# Fitting a helical minibinder to a Planococcus acyl-CoA thioesterase

This site asks a binder to satisfy two kinds of chemistry side by side. A patch of phenylalanines and isoleucines offers a greasy surface, while an arginine, two hydroxyl side chains and a glycine-rich stretch of backbone offer polar partners. The target is an acyl-CoA thioesterase from Planococcus, and the binder has 65 residues. All structures and binding outcomes here are computational estimates, and none has been measured.

Target sequence: MFISQPFDEFLEVRYERITDTSVKVTLPIKPIFTASSGFIRGGIISTLADAALRNAISPDEHGRPKVAAVDVNVTFLKKSKSTTLIARAFAVKEGANLTHADCIIHDEHDQVIAKAKAILFNH

Starting binder: SKEEEKLFEMLEDKMEELVEMKKSGKASRQQIKFVEDQVDVVAEYLLQKFGSEDVKERVKKILSQ

Predicted starting complex, target first:
């Protein structure tokens, strides 16, 4: 089970659970996701990172979130005109109250185009 | 339509988020651009798919906040 917001559903992101602490999120790129330059808009890339990080920790057996994301920071490494972006998010450190998660976004050619980090509050 | 109204609700919610971010002064320029891009994408989709004069007027009104 995945936590999706209305805008994520509008984008038609695709979720795949990899482990209890990692997720893959795929975004097929539509022309409306690009700026006039043809590059994918930074806000769309950030939305993908947020969707992945929010879902890095598997929900409980009832589908309830175990964490709440508090702070998402995105670092843009390359401009992209790709037709697909893939975000992989995973927990890197699980503390008593906080979990640190990382996200790497690459295109269909395995070029890393962005990285992100989040701090997740444990419930 | 139901789809059209869902998209207007989404546009209004994102625009409200954007206005609050600018008003609070706590959001970075990059964070503001993040939400601006979301607003622009939803607005462009509404205009491309539905495109009536009523839709154009309503989109323009929402974006002028």
């Amino acid at each position: 089970m995945f936590i999706s917001q209305p805008f994520d559903e509008f984008l038609e992101v695709r979720y795949e659970r990899i482990t209890d602490t990692s997720v893959k999120v795929t975004l097929p790129i539509k022309p409306i996701f690009t700026a006039s330059s043809g590059f994918i808009r930074g806000g769309i890339i950030s939305t993908l990172a947020d969707a992945a990080l929010r879902n890095a920790i598997s929900p409980d057996e009832h589908g309830r979130p175990k964490v709440a994301a508090v702070d998402v920071n995105v670092t843009f490494l390359k401009k992209s005109k790709s037709t697909t972006l893939i975000a992989r998010a995973f927990a890197v450190k699980e503390g008593a109250n906080l979990t640190h998660a990382d996200c790497i976004i690459h295109d269909e050619h395995d070029q890393v185009i962005a990285k992100a980090k989040a701090i997740l509050f444990n419930h | 339509s139901k789809e059209e109204e869902k998209l207007f609700e989404m546009l209004e919610d994102k625009m409200e988020e954007l206005v609050e971010m600018k008003k609070s002064g706590k959001a970075s320029r990059q964070q503001i651009k993040f939400v601006e891009d979301q607003v622009d994408v939803v607005a462009e989709y509404l205009l491309q798919k539905f495109g009536s004069e009523d839709v154009k007027e309503r989109v323009k009104k929402i974006l002028s906040q």

Each round mutates the binder and compares the result with the parent sequence, the best design up to that point.

## Round 1: M10L and E44R

Met10, on the binder's first helix, rests against target Pro6, Phe7 and Phe10, while Glu44, on its second, forms a salt bridge with target Arg41. With M10L and E44R together, predicted affinity increases, and both are carried forward.

Leu10 keeps the same partners. Arg44 gives up the salt bridge and brings a like charge near Arg41, but it reaches target Ile32, and binder Asp40 now packs against Arg41. The added packing may outweigh the repulsion, though neither mutation can be credited alone.

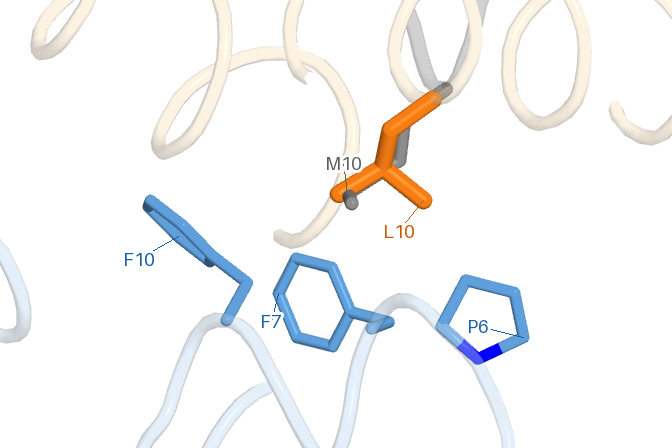
M10L beside target Pro6, Phe7 and Phe10, with the old side chain gray, the new one orange and target residues blue. Throughout, dashed lines are the polar contacts of just the one model drawn; only those that persist from model to model count as bonds in the text.

## Round 2: L10F

L10F puts an aromatic ring where leucine meets target Pro6, Phe7 and Phe10. This is expected to reduce affinity sharply, so leucine stays.

The new ring touches only Phe7, and a hydrogen bond gained between binder Arg44 and the backbone of target Ile32 does not compensate. Phenylalanine is probably too bulky and rigid to settle among all three residues.

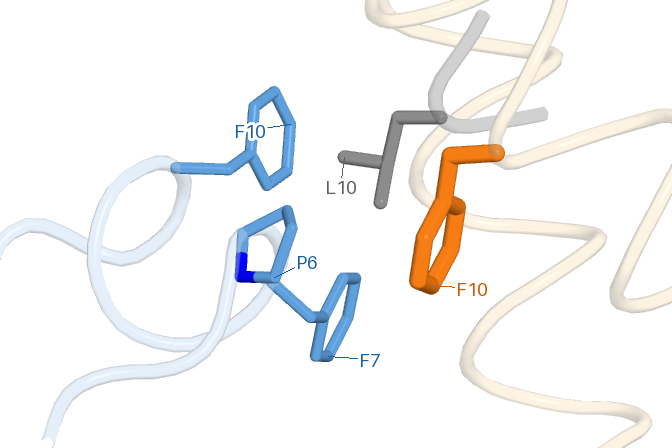
L10F with target Pro6, Phe7 and Phe10.

## Round 3: F34H and Q38N

On the second helix, Phe34 covers target Gly43, Ser46 and Thr47, while Gln38 touches target Phe7 and hydrogen-bonds to Thr47. The combination of F34H and Q38N comes out ahead in the prediction and becomes the parent sequence.

His34 lies against target Gly42, Gly43, Ser46 and Phe76, with a hydrogen bond to Ser46. Asn38 retains glutamine's contacts and adds a hydrogen bond to the Gly43 backbone. Smaller side chains may fit this glycine-lined surface more closely.

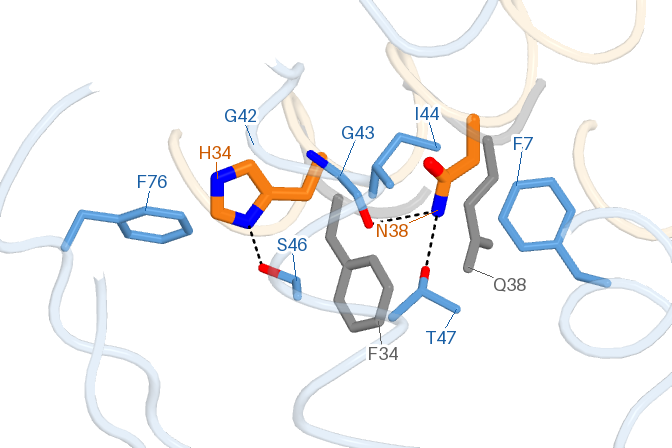
F34H and Q38N among target Phe7, Gly42, Gly43, Ser46, Thr47 and Phe76.

## Round 4: D40I

Binder Asp40 lies against target Arg41 and forms a salt bridge with it. D40I is predicted to destabilize the complex severely and is discarded.

The binder adopts a different pose, with Ile40 against target Phe121. Isoleucine cannot pair with arginine's charge, so the mutation probably removes an anchor.

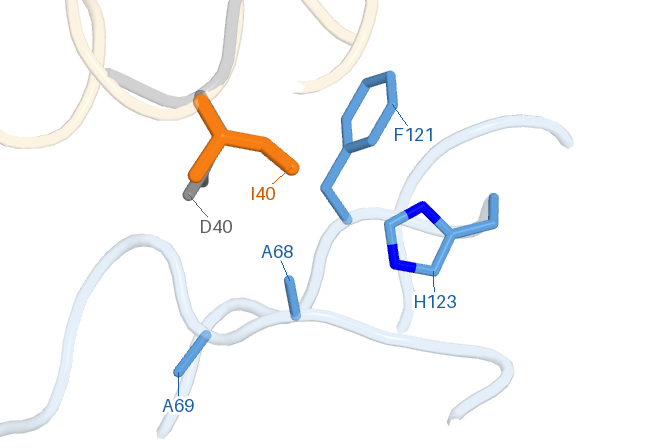
D40I near target Ala68, Ala69, Phe121 and His123, with the parent superimposed on the variant's pose.

## Round 5: L10N

L10N places a small amide where binder Leu10 contacts target Pro6, Phe7 and Phe10. Predicted affinity decreases steeply, and the parent sequence stands.

No reliable pose emerges. Asparagine resembles leucine in shape, but these nonpolar neighbors would offer its amide little in exchange for lost water.

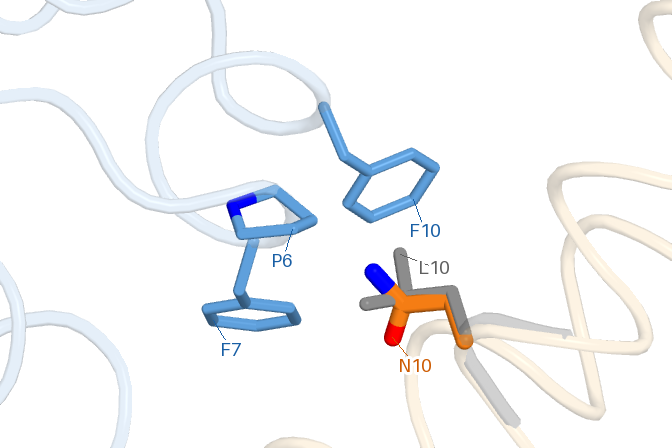
L10N overlaid on the parent's pose, beside target Pro6, Phe7 and Phe10.

## Round 6: D37S and D40N

Binder Asp37 and Asp40 both form salt bridges with target Arg41, and Asp37 also hydrogen-bonds to the backbone of target Gly42 and Gly43. Neutralizing both with D37S and D40N is expected to hurt badly, and neither is kept.

The pose shifts, and neither new residue holds a steady contact. Binder Gln30, His34 and Arg44 also lose their packing on target Phe76, Ser46 and Ile32, respectively. The carboxylates seem to position the whole helix.

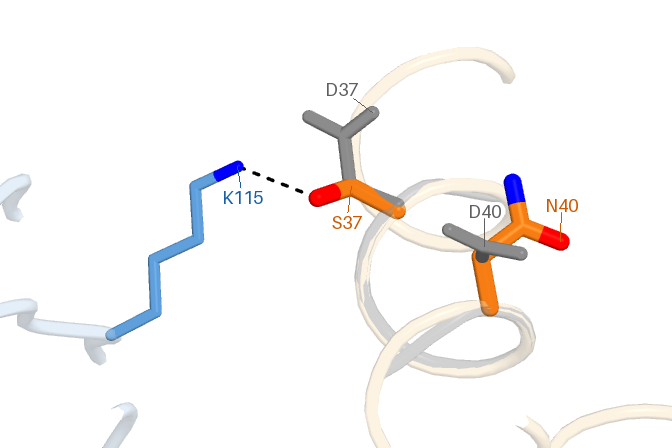
D37S and D40N with target Lys115, the parent superimposed on the variant's pose.

## Round 7: D37T and V41W

D37T replaces the aspartate that engages target Arg41 and the glycine backbone. V41W enlarges a binder valine nestled against target Phe10, Ile32 and Phe33. The variant falls far behind in the prediction and is dropped.

The binder cannot be placed with confidence. The lost charge, crowding by tryptophan, or both could be responsible.

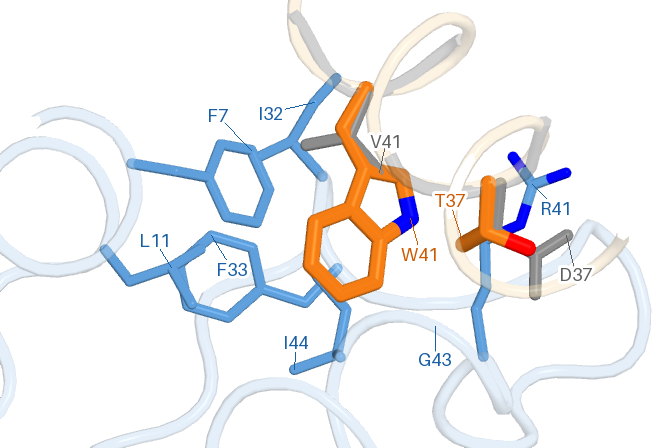
V41W and D37T overlaid on the parent's pose, among target Phe7, Ile32, Phe33, Arg41 and Gly43.

## Round 8: E16T and D40I

E16T alters a first-helix glutamate with no steady target contact, while D40I again replaces a partner of target Arg41. A large decrease in predicted affinity follows, leaving the parent sequence in place.

Thr16 makes no lasting contact either, and Ile40 again meets target Phe121 in a different pose. Since D40I behaved this way alone, it is the likely cause.

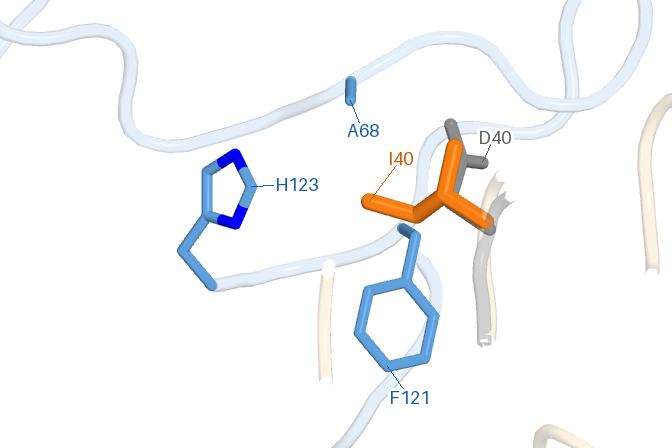
D40I near target Ala68, Phe121 and His123, with the parent superimposed on the variant's pose.

## Round 9: Q48E

Binder Gln48 only grazes target Ile32, and Q48E gives it a negative charge. Predicted affinity is essentially unchanged, so glutamine is retained.

Glu48 makes the same glancing contact, probably too peripheral for its charge to matter.

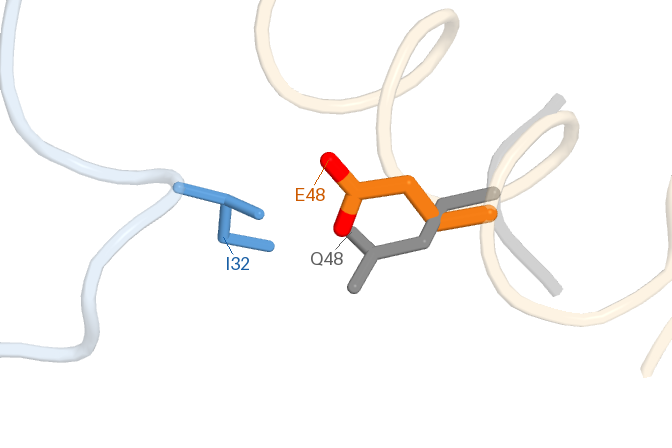
Q48E beside target Ile32.

## Round 10: N38Q and S52T

N38Q lengthens the asparagine that touches target Phe7 and hydrogen-bonds to Thr47 and the Gly43 backbone. S52T changes a binder loop residue with no steady target contact. Together they are expected to reduce affinity, and both are set aside.

Gln38 keeps Phe7 and Thr47 but loses Gly43, while Thr52 stays out of the interface. Elsewhere, binder Tyr45 gains target Ile32, and binder Lys33 brings its positive charge near target Arg41. Asparagine's shorter reach probably suits this spot better, although it is not tested in isolation.

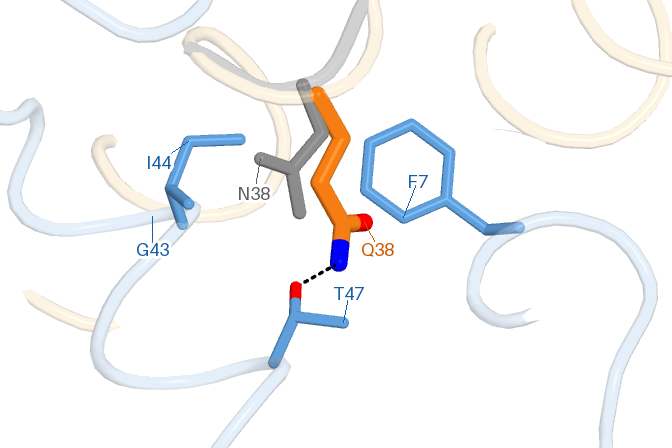
N38Q with target Phe7, Gly43, Ile44 and Thr47.

## Round 11: D40Q

D40Q substitutes a neutral amide for the aspartate paired with target Arg41. The mutation is predicted to destabilize the complex greatly, so Asp40 remains.

The model finds no convincing pose. Neither isoleucine nor glutamine can stand in here, which suggests that the charge matters and polarity alone is insufficient.

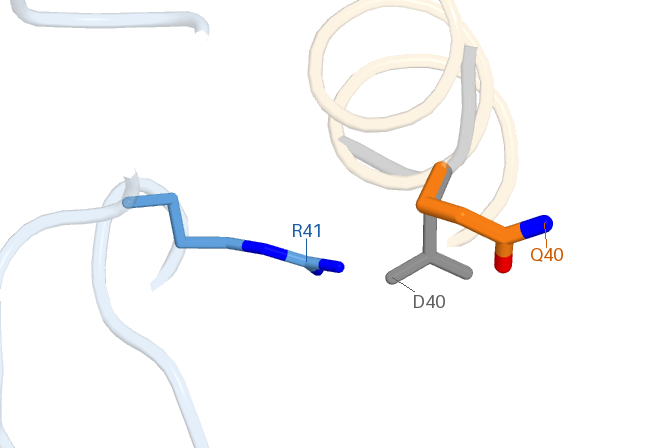
D40Q overlaid on the parent's pose, beside target Arg41.

## Round 12: L7W and N38F

Binder Leu7 leans on target Phe10, and Asn38 sits against target Phe7, Gly43 and Thr47. Making both aromatic with L7W and N38F is expected to hurt considerably, and the pair is rejected.

No dependable pose results. Phe38 cannot make asparagine's hydrogen bonds, and either ring might crowd the interface.

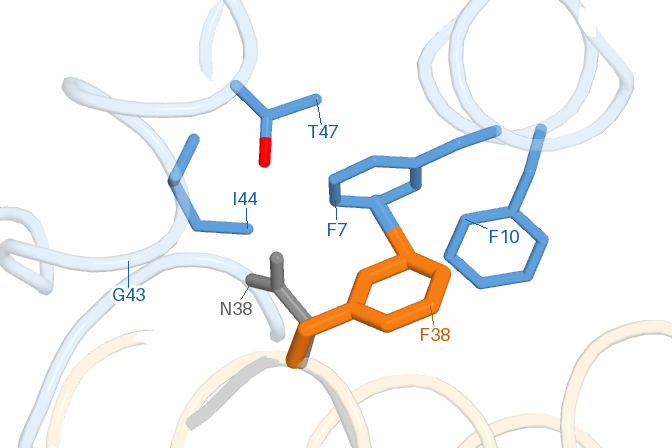
N38F with target Phe7, Phe10, Gly43, Ile44 and Thr47.

## Round 13: V41M and Y45M

Binder Val41 contacts target Phe10, Ile32 and Phe33, and binder Tyr45 also rests on Phe10. With V41M and Y45M, predicted affinity decreases drastically, and the parent sequence carries on.

The binder's placement becomes uncertain even though both replacements are hydrophobic. Shape may be what counts, with methionine too long for valine's niche or a poor substitute for tyrosine's flat ring.

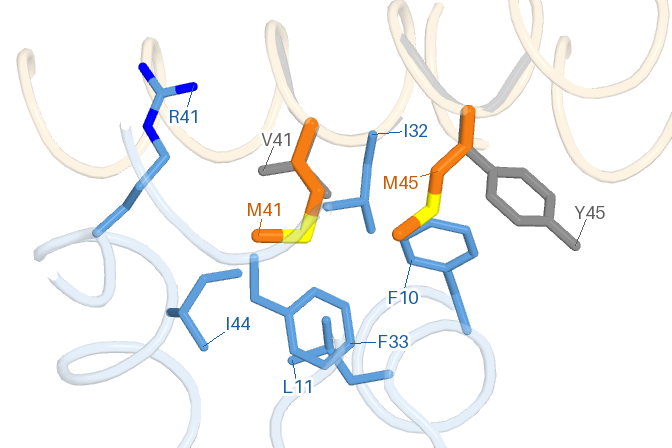
V41M and Y45M overlaid on the parent's pose, near target Phe10, Ile32, Phe33 and Ile44.

## Round 14: H34M

H34M replaces the histidine that touches target Gly42, Gly43, Ser46 and Phe76 and hydrogen-bonds to Ser46. This is expected to enhance affinity, and Met34 joins the parent sequence.

Methionine contacts only Gly43 and Ser46, without the hydrogen bond, and binder Gln30 leaves target Phe76. The contacts do not explain the gain. A flexible chain may simply lie more comfortably here than a ring.

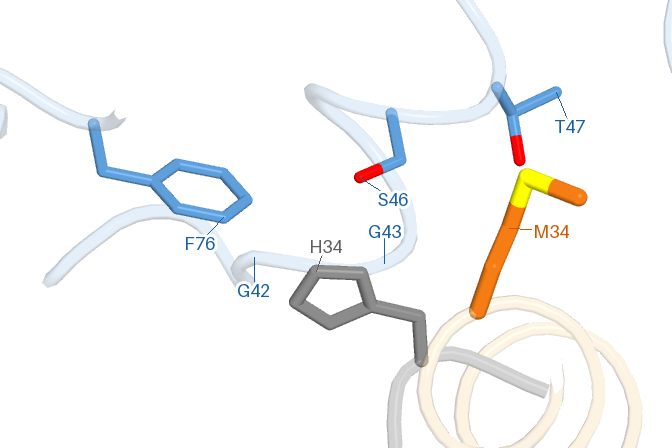
H34M with target Gly42, Gly43, Ser46, Thr47 and Phe76.

## Round 15: L10M and R44K

L10M restores methionine where leucine meets target Pro6, Phe7 and Phe10. R44K shortens the arginine that touches target Ile32 and hydrogen-bonds to the backbone of target Thr34. The variant comes out about level in the prediction, so the parent sequence is kept.

Met10 has leucine's partners. Lys44 still touches Ile32 and sits near target Arg41, but lacks the hydrogen bond. Both swaps appear tolerated, unless their effects cancel.

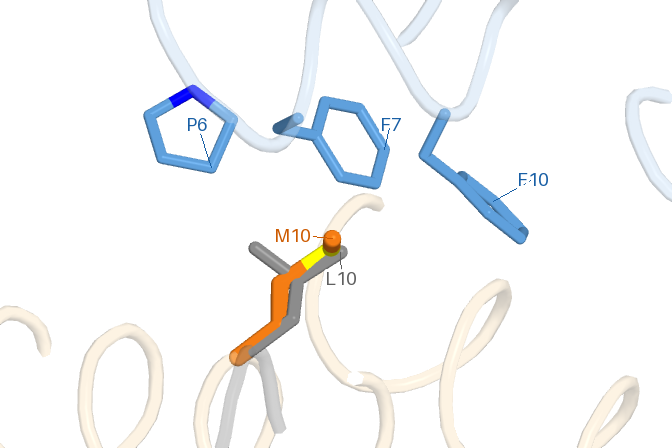
L10M beside target Pro6, Phe7 and Phe10.

## Round 16: L7K and Q30E

Binder Leu7 touches target Phe10, while Gln30 now lies against target Val74 and hydrogen-bonds to its backbone. L7K with Q30E comes out behind in the prediction and is not adopted.

Both new residues preserve those contacts, so the cause is unclear. Partly burying charges beside nonpolar side chains may be costly.

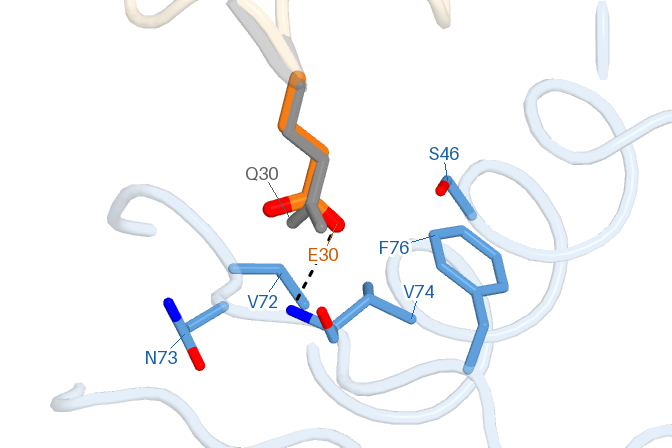
Q30E near target Ser46, Val72, Asn73, Val74 and Phe76.

## What this target wants from a binder

The best design is the one from round 14, carrying M10L, F34M, Q38N and E44R. Its modelled interface is confident, and it comes out far ahead of the starting binder in the prediction.

Final binder: SKEEEKLFELLEDKMEELVEMKKSGKASRQQIKMVEDNVDVVARYLLQKFGSEDVKERVKKILSQ

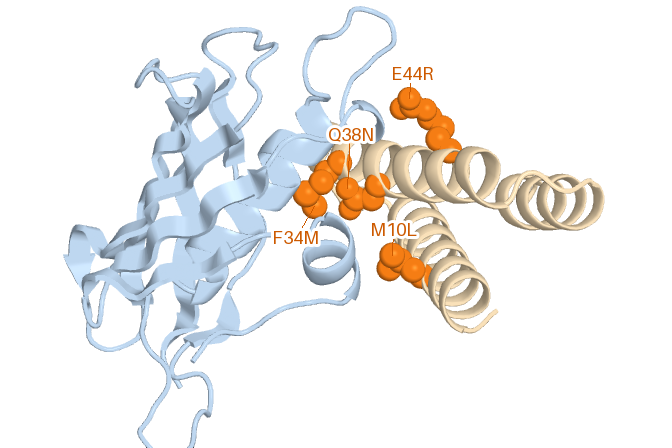
The final complex, with the target pale blue, the binder pale orange and the side chains that differ from the start as orange spheres.

The predictions favor aspartates at binder positions 37 and 40, both paired with target Arg41, with Asp37 also bonding to the Gly43 backbone. The evidence is firmest for Asp40, which was mutated alone.

On the target's aromatic patch, they favor leucine or methionine at binder position 10, supported by Leu7, Val41, Val42 and Tyr45. Over target Gly43, Ser46 and Thr47, they favor methionine at binder position 34 and probably asparagine at 38, which keeps its Thr47 hydrogen bond in the final model but not the one to Gly43. Position 44 accepts arginine or lysine against target Ile32 despite the nearby positive charge, and position 48 takes glutamine or glutamate.

The changes to avoid are neutralizing the aspartates and putting phenylalanine or asparagine at position 10. Paired mutations also caution against extra bulk at positions 7, 38 and 41, and against new charges at 7 and 30.